Antibody Fv designs against a MarR family transcriptional regulator

The target is a MarR family transcriptional regulator from Coprobacillaceae: MQENVKVMIDKVAVLRKVVGKYMMRNFKDMPLTGDQSRLLFVIKEHGHSQKEVAQYLHISDATLSVRIKRLEEAGYIIREQNPQDKRHSTVRLSKLGEEYLEICKDKMRHMEEVCSRGLTKEDHDAVLHMIDMIIKNMEDELKEEDDA

The starting design is an antibody Fv: VH: EVQLLESGGGLVQPGGSLRLSCAASGFTFSNYFMSWVRQAPGKGLEWVSSIIPNGAYTYYADSVKGRFTISRDNSKNTLYLQMNSLRAEDTAVYYCARDIYSNVRDGDDHMVWGQGTTVTVSS VL: QAVLTQPASLSASPGASASLTCTLRSGLRVRLRSIYWYQQKPGSPPQYLLRYKSDSDKQQGSGVPSRFSGSKDASANAGILLISGLQSEDEADYYCMISHLPKRVFGGGTKLTVL

Predicted starting complex, target first:
Amino acid sequence: MQENVKVMIDKVAVLRKVVGKYMMRNFKDMPLTGDQSRLLFVIKEHGHSQKEVAQYLHISDATLSVRIKRLEEAGYIIREQNPQDKRHSTVRLSKLGEEYLEICKDKMRHMEEVCSRGLTKEDHDAVLHMIDMIIKNMEDELKEEDDA
Amino acid sequence: EVQLLESGGGLVQPGGSLRLSCAASGFTFSNYFMSWVRQAPGKGLEWVSSIIPNGAYTYYADSVKGRFTISRDNSKNTLYLQMNSLRAEDTAVYYCARDIYSNVRDGDDHMVWGQGTTVTVSS
Amino acid sequence: QAVLTQPASLSASPGASASLTCTLRSGLRVRLRSIYWYQQKPGSPPQYLLRYKSDSDKQQGSGVPSRFSGSKDASANAGILLISGLQSEDEADYYCMISHLPKRVFGGGTKLTVL
Repeated sequence: MQENVKVMIDKVAVLRKVVGKYMMRNFKDMPLTGDQSRLLFVIKEHGHSQKEVAQYLHISDATLSVRIKRLEEAGYIIREQNPQDKRHSTVRLSKLGEEYLEICKDKMRHMEEVCSRGLTKEDHDAVLHMIDMIIKNMEDELKEEDDA
Repeated sequence: EVQLLESGGGLVQPGGSLRLSCAASGFTFSNYFMSWVRQAPGKGLEWVSSIIPNGAYTYYADSVKGRFTISRDNSKNTLYLQMNSLRAEDTAVYYCARDIYSNVRDGDDHMVWGQGTTVTVSS
Repeated sequence: QAVLTQPASLSASPGASASLTCTLRSGLRVRLRSIYWYQQKPGSPPQYLLRYKSDSDKQQGSGVPSRFSGSKDASANAGILLISGLQSEDEADYYCMISHLPKRVFGGGTKLTVL
């Protein structure tokens, strides 16, 4: 039993490495970095305010402002000023930003299709359940260490 | 009415240089990506280069990278293409184009073309 | 392998329909792309006709007759320009274009002859 957990942890590390290699190969010619692409995704899904986006990404407002400006200058983001409060602007994706993100999402979907070959729904649900249990056990142990 | 007027074409020897200009009017020039597209005699359209609204990023076809430089002056509503180390295969009509992207919500999303200027590279 | 492939020529009779194809190379999906279409007559610059991404995301150029329309054939990985009710003035070169970030790519063009 304990030997199987050690083998599983080693296999998870290999899985991350192989998927990471696939991601690097399939995104190498894209015009934006992974961090820039993630920022576009977060703005699309959560971007009502820059403060909310900064909180989601765990970065300072100042850092986010610099990153948004770079993407705006490259044409991926449009800044819209709030007419009632000129200190607060909202951001959204431009047409270029929407098109870019759609391509990124399709590349991710293809990877998921490849990863799922030969797997049943039962296989997928069992793996998710086991991984969730292990994550929970380790998070609980880390919390007890902090509380000690 | 959107108008794009290219100039600076002419006859040049291989290895020579030319600078093309494009005067823009009838739209807010600083809101749009701008591009150069060329067409060799009897051939199809070939995208050459693009520049973003504030000029900070430029993009080039592999066939011209390192030899051509796109630039813009938003205060003069003018797009430029500096062409160095010219080759016979650069012989074409060069079109200035307002590109499909802009930095505003309601910008047009298709190319608008100028009349073109002819570059002939011949020994 | 060319990014966009168009047949070099196509002939059709006045009053008939012409279907001009623009095929994306393998590895690109036509579903994800806006296909832009331009018409060019001899001695003139290209003129915008239309853009097609989907039935809910398309645009007809100003003054372009409704007999020009765009569509896609997903099984052939191609964009399609349909010209119905052909007139002699439709004789021209037709180019498709996509944004292949960060580049723009044109097809080789189709010369349409109306006989």

Binder residues carry H: or L: for the heavy or light chain, and target residues have no prefix. Numbering is sequential along each chain. All structures and effects on binding come from a prediction model, and none is measured in a laboratory.

The site is mostly helical. The heavy chain covers A74, G75 and L96 and reaches the charged E80, K95 and E99. The light chain lies against P31, L96 and Y100 and sets basic side chains opposite E102 and D106. Each candidate is compared with the baseline, the best design so far.

1. The substitutions are L to R at position L:32 in CDR-L1 and S to N at position L:99 in CDR-L3. Their predicted effect is to reduce binding. L:L32 rests against E102 and D106, while L:S99 only grazes E99. The model cannot place the candidate reliably, and neither change can be blamed alone.

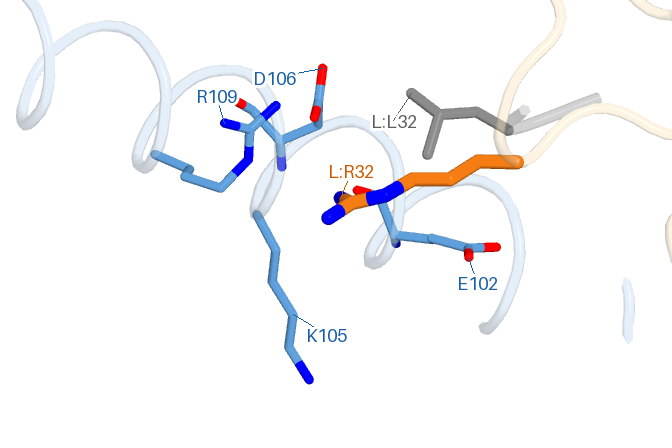
L to R at position L:32 is overlaid on the baseline pose near E102, K105, D106 and R109, with the old side chain gray, the new one orange and target residues blue. In every panel, a dashed line is a polar contact in that particular model; the text goes by what most predictions agree on, which may be fewer bonds.

2. With R to W at position H:105 in CDR-H3, the baseline is expected to remain the better binder. The arginine forms a salt bridge with E80 and lies against R92 despite their like charges. Tryptophan has no dependable pose, but its neutral ring cannot keep that bridge.

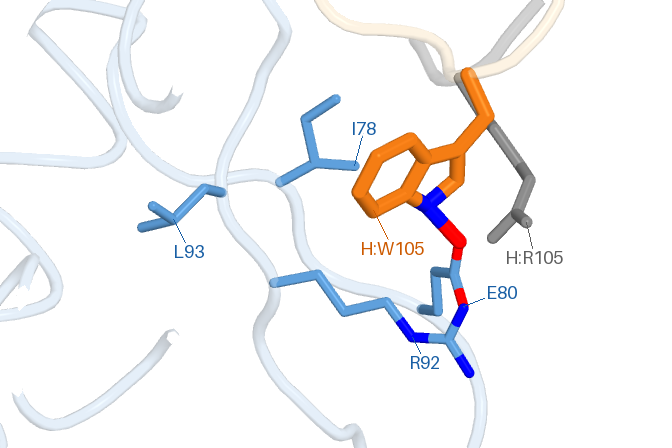
R to W at position H:105 is shown with I78, E80, R92 and L93.

3. R to E at position H:105 gives a candidate predicted to bind more weakly than the baseline. Glutamate could in principle pair with R92, but it also puts an acid where E80 has a positive partner. No reliable pose shows which it would face.

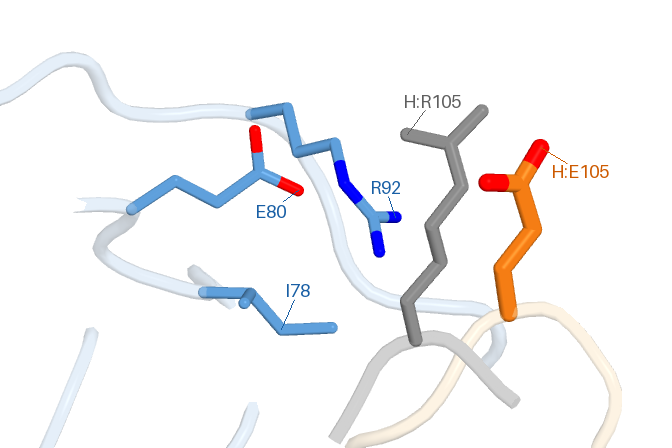
R to E at position H:105 is shown with I78, E80 and R92.

4. N to H at position H:54 in CDR-H2, with Y to D at position H:101 in CDR-H3, weakens modelled binding. H:N54 hardly reaches E73, whereas H:Y101 covers L96 and E99 and hydrogen-bonds to E99. The new contacts are uncertain. Trading that ring for an acid near E99 is the likelier cause, though it is not isolated.

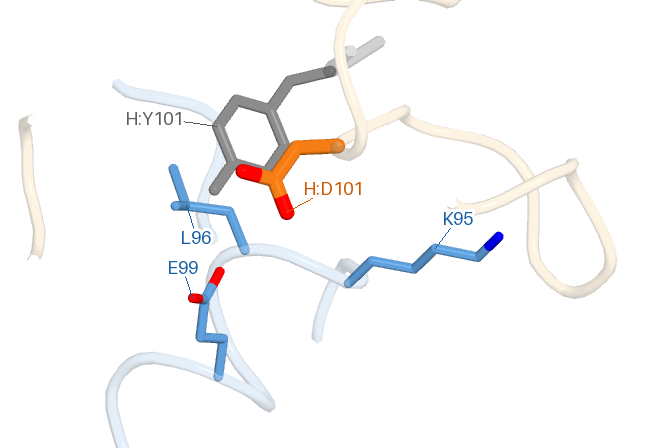
Y to D at position H:101 is shown with K95, L96 and E99.

5. The candidate with K to R at position L:53 in CDR-L2 is predicted to perform worse than the baseline. The lysine forms a salt bridge with E102, and the arginine cannot be placed with confidence. Both are positive, so charge alone apparently does not suffice.

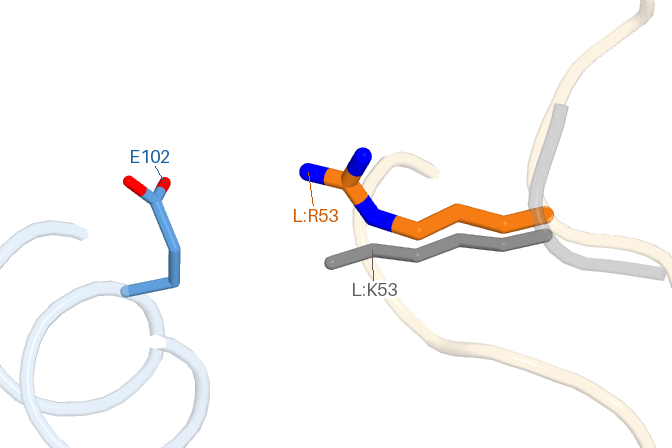
K to R at position L:53 is shown with E102.

6. Carrying L to Y at position L:32 and Y to F at position L:36, both in CDR-L1, the Fv is expected to be a weaker binder. A bulky ring replaces the leucine against E102 and D106, and L:Y36, which skims E99, loses its hydroxyl. The resulting arrangement is unresolved.

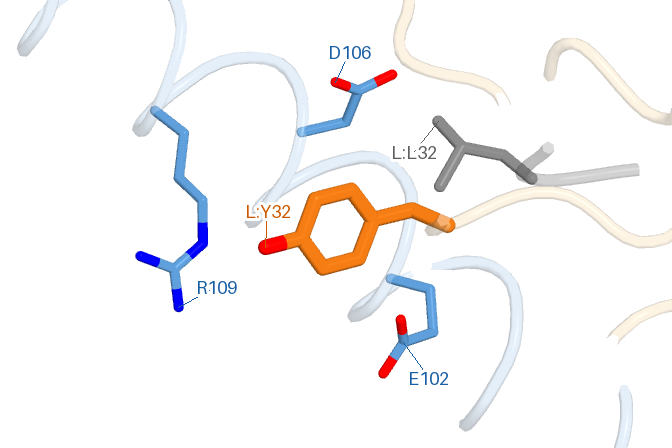
L to Y at position L:32 is shown with E102, D106 and R109.

7. The computed effect of R to M at position H:105 is to reduce binding. Methionine is long and flexible enough that it might still lie along R92, but it offers E80 no charge. Although its pose is uncertain, the result suggests that length is not enough.

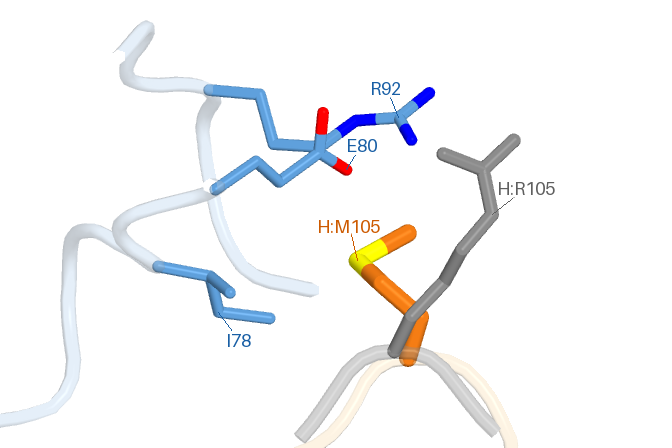
R to M at position H:105 is shown with I78, E80 and R92.

8. With R to N at position H:105, the baseline stays ahead in predicted binding. Asparagine, also not reliably placed, is polar but short and neutral. Aromatic, acidic, hydrophobic and polar replacements all give up the E80 salt bridge, which is plausibly their shared defect.

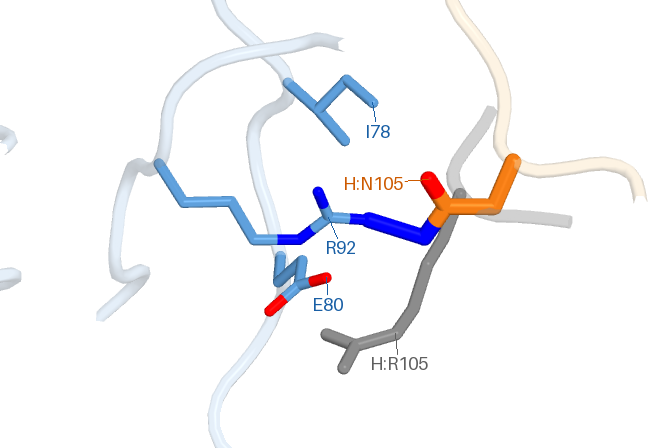
R to N at position H:105 is shown with I78, E80 and R92.

9. Set against the baseline, L to T at position L:32 is modelled to bind more weakly. Threonine is smaller and more polar, and its placement is unclear. With the arginine and tyrosine candidates also behind, leucine may simply fit the surface of E102 and D106 better.

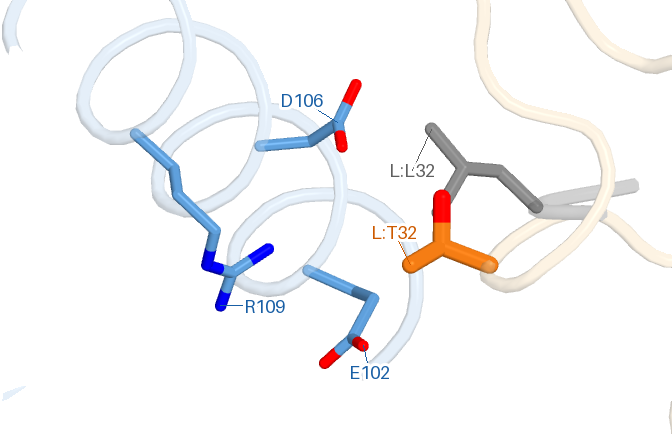
L to T at position L:32 is shown with E102, D106 and R109.

10. V to W at position H:104 in CDR-H3, with Y to G at position L:36, weakens predicted binding. The original residues only brush I78 and E99, respectively, and no trustworthy pose emerges. Added bulk or a lost ring might disturb the loops, but the contacts do not settle this.

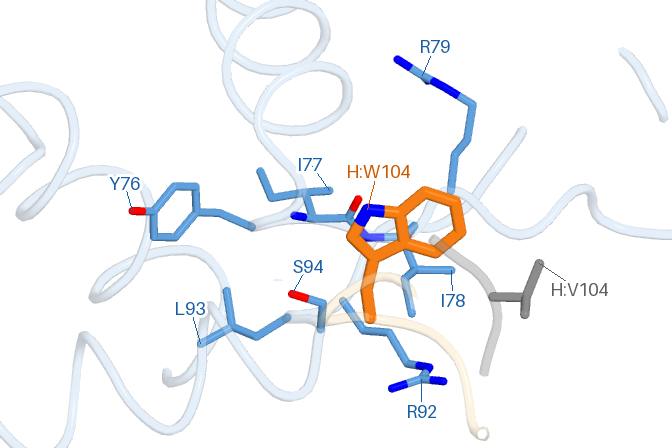
V to W at position H:104 is overlaid on the baseline pose near target residues including Y76, I78 and R92.

11. On its own, Y to F at position L:36 performs worse than the baseline in the prediction. Only a hydroxyl is removed, yet the candidate has no dependable pose. The tyrosine's marginal contact with E99 does not explain the loss.

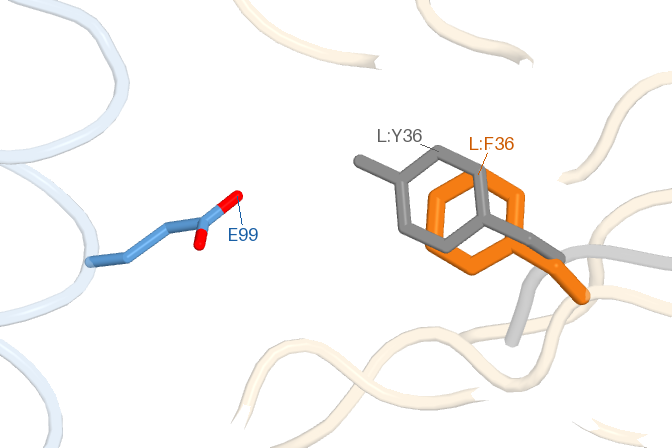
Y to F at position L:36 is shown with E99.

12. Carrying R to Q at framework position L:51 and P to N at position L:102 in CDR-L3, the Fv is predicted to be a stronger binder, and it becomes the baseline. Neither old residue touches the target consistently, nor does L:Q51, but the amide-bearing L:N102 hydrogen-bonds to Y76. Meanwhile L:L101 exchanges L96 and Y100 for M30, and L:L32 loses contact with E102. The new bond is a plausible contributor, although the substitutions are not tested separately.

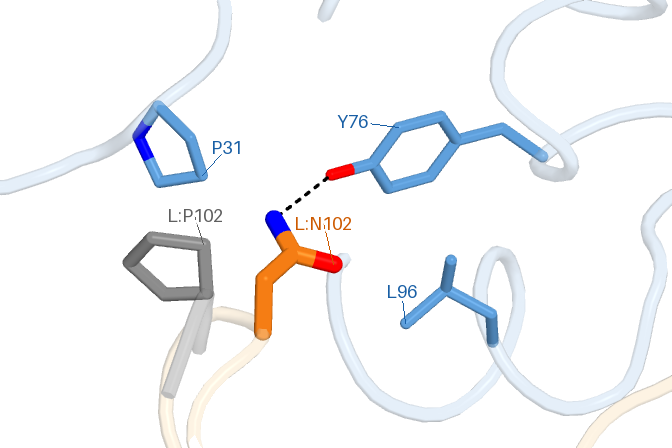
P to N at position L:102 is shown with P31, Y76 and L96.

13. The effect of Y to N at position H:101 is a large drop in predicted binding. In this baseline the tyrosine spans K95, L96 and E99 and hydrogen-bonds to E99. Asparagine has no reliable pose and is probably too small to cover that stretch of helix.

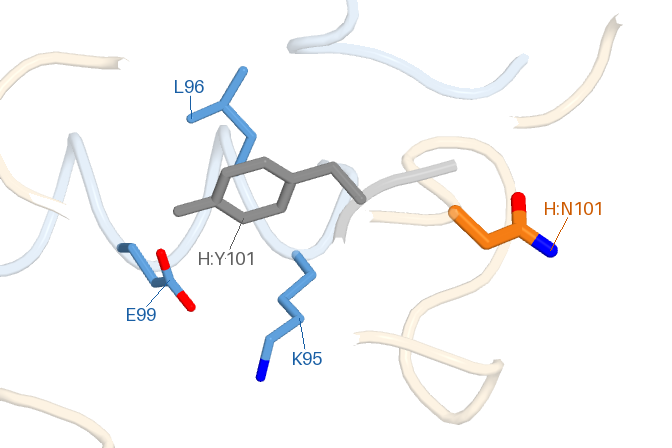
Y to N at position H:101 is overlaid on the baseline pose near K95, L96 and E99.

14. With Y to V at position H:101 and R to E at position H:105, the baseline is expected to be the better binder by far. Valine lacks the ring and hydroxyl, and glutamate cannot form the bridge to E80. The new contacts are unknown, but both losses probably matter.

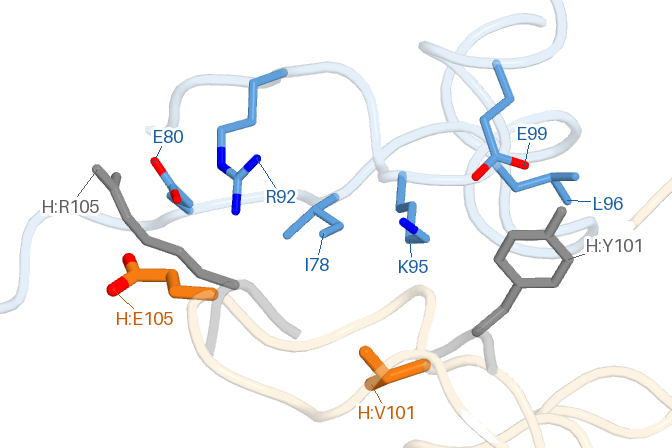
Y to V at position H:101 and R to E at position H:105 are overlaid on the baseline pose near I78, E80, R92, K95, L96 and E99.

15. Y to L at position H:57 in CDR-H2, with Y to D at position L:36, is predicted to bind about as well as the baseline, and neither is carried forward. Leucine keeps the contact with A74. The hydrogen bond that L:Y36 makes to K95 in this baseline disappears, and L:D36 finds no lasting partner. A new backbone hydrogen bond between H:D109 and K95 may compensate.

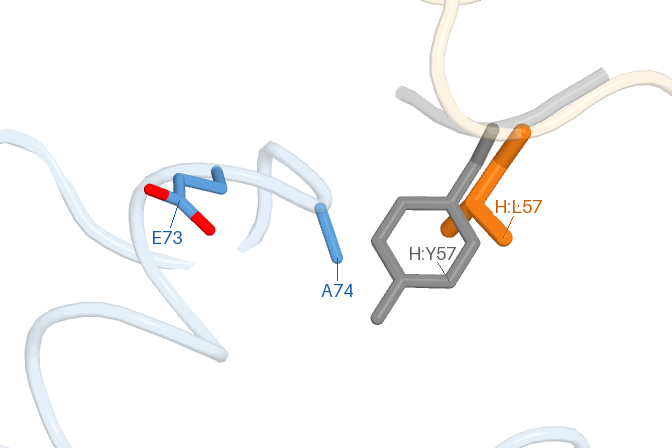
Y to L at position H:57 is shown with E73 and A74.

16. R to Y at position L:33 in CDR-L1 greatly strengthens predicted binding and joins the baseline. The arginine scarcely meets I103, whereas the tyrosine sits against it. An aromatic ring probably suits this hydrophobic side chain better than a flexible, charged group does.

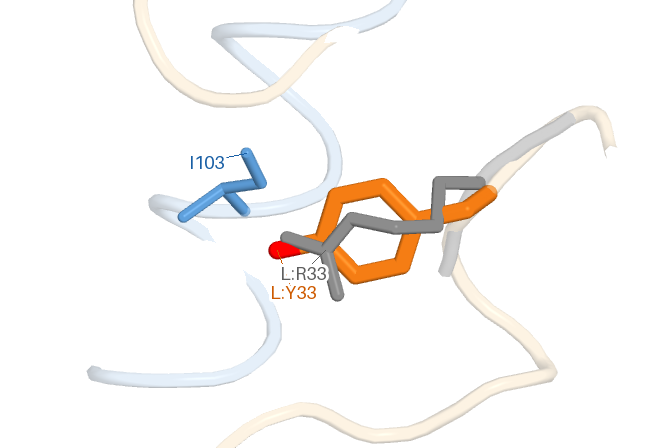
R to Y at position L:33 is shown with I103.

17. The candidate with I to T at position H:52 in CDR-H2 is predicted to perform better than the baseline and replaces it. Both residues touch A74, and H:F33 recovers the contact with G75 seen in the starting design. The smaller threonine may let the heavy chain settle closer.

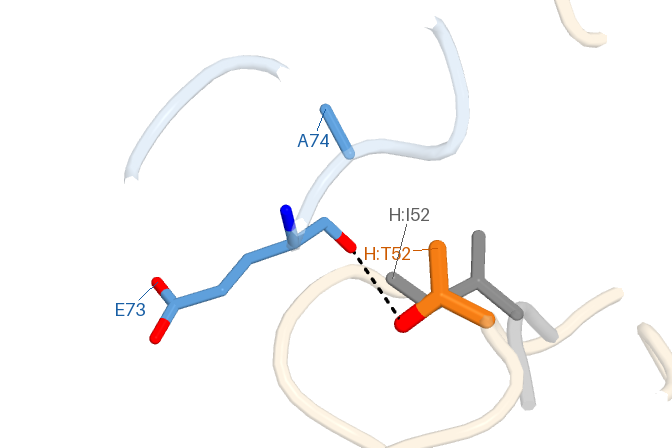
I to T at position H:52 is shown with E73 and A74.

The best design overall carries L:Q51, L:N102, L:Y33 and H:T52: VH: EVQLLESGGGLVQPGGSLRLSCAASGFTFSNYFMSWVRQAPGKGLEWVSSITPNGAYTYYADSVKGRFTISRDNSKNTLYLQMNSLRAEDTAVYYCARDIYSNVRDGDDHMVWGQGTTVTVSS VL: QAVLTQPASLSASPGASASLTCTLRSGLRVRLYSIYWYQQKPGSPPQYLLQYKSDSDKQQGSGVPSRFSGSKDASANAGILLISGLQSEDEADYYCMISHLNKRVFGGGTKLTVL

Its predicted binding is far better than that of the starting design, and its modelled interface is moderately confident.

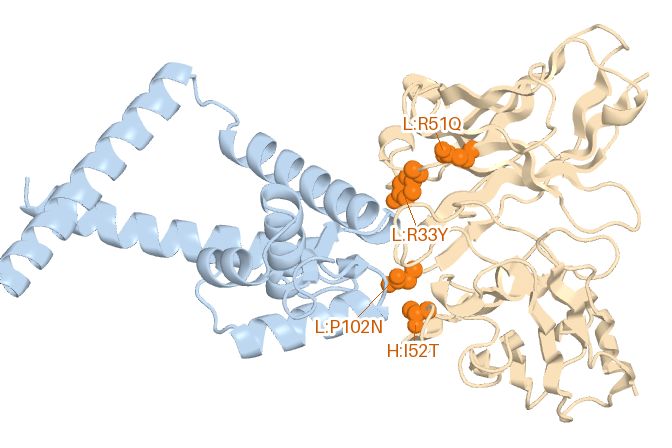
The final complex shows the target in pale blue and the binder in pale orange, with side chains that differ from the start as orange spheres.

The predictions favor a CDR-H3 with tyrosine at H:101 across K95, L96 and E99, and arginine at H:105 paired with E80. On the light chain they favor an aromatic ring at L:33 against I103, leucine at L:32 against E102 and D106, and lysine at L:53 opposite E102. Near A74 they prefer threonine to isoleucine at H:52. A hydrogen-bond partner for Y76 at L:102 also looks useful, though it is seen only alongside L:Q51. The best design further has salt bridges from H:D109 to K95 and from L:R29 and L:R31 to D106, with L:L101 against M30, P31 and Y100, but no candidate varies these positions.

The predictions disfavor small side chains at H:101, loss of the positive charge at H:105 and the replacements tried for L:L32. Even conservative changes, such as arginine at L:53 or phenylalanine at L:36, can cost predicted binding.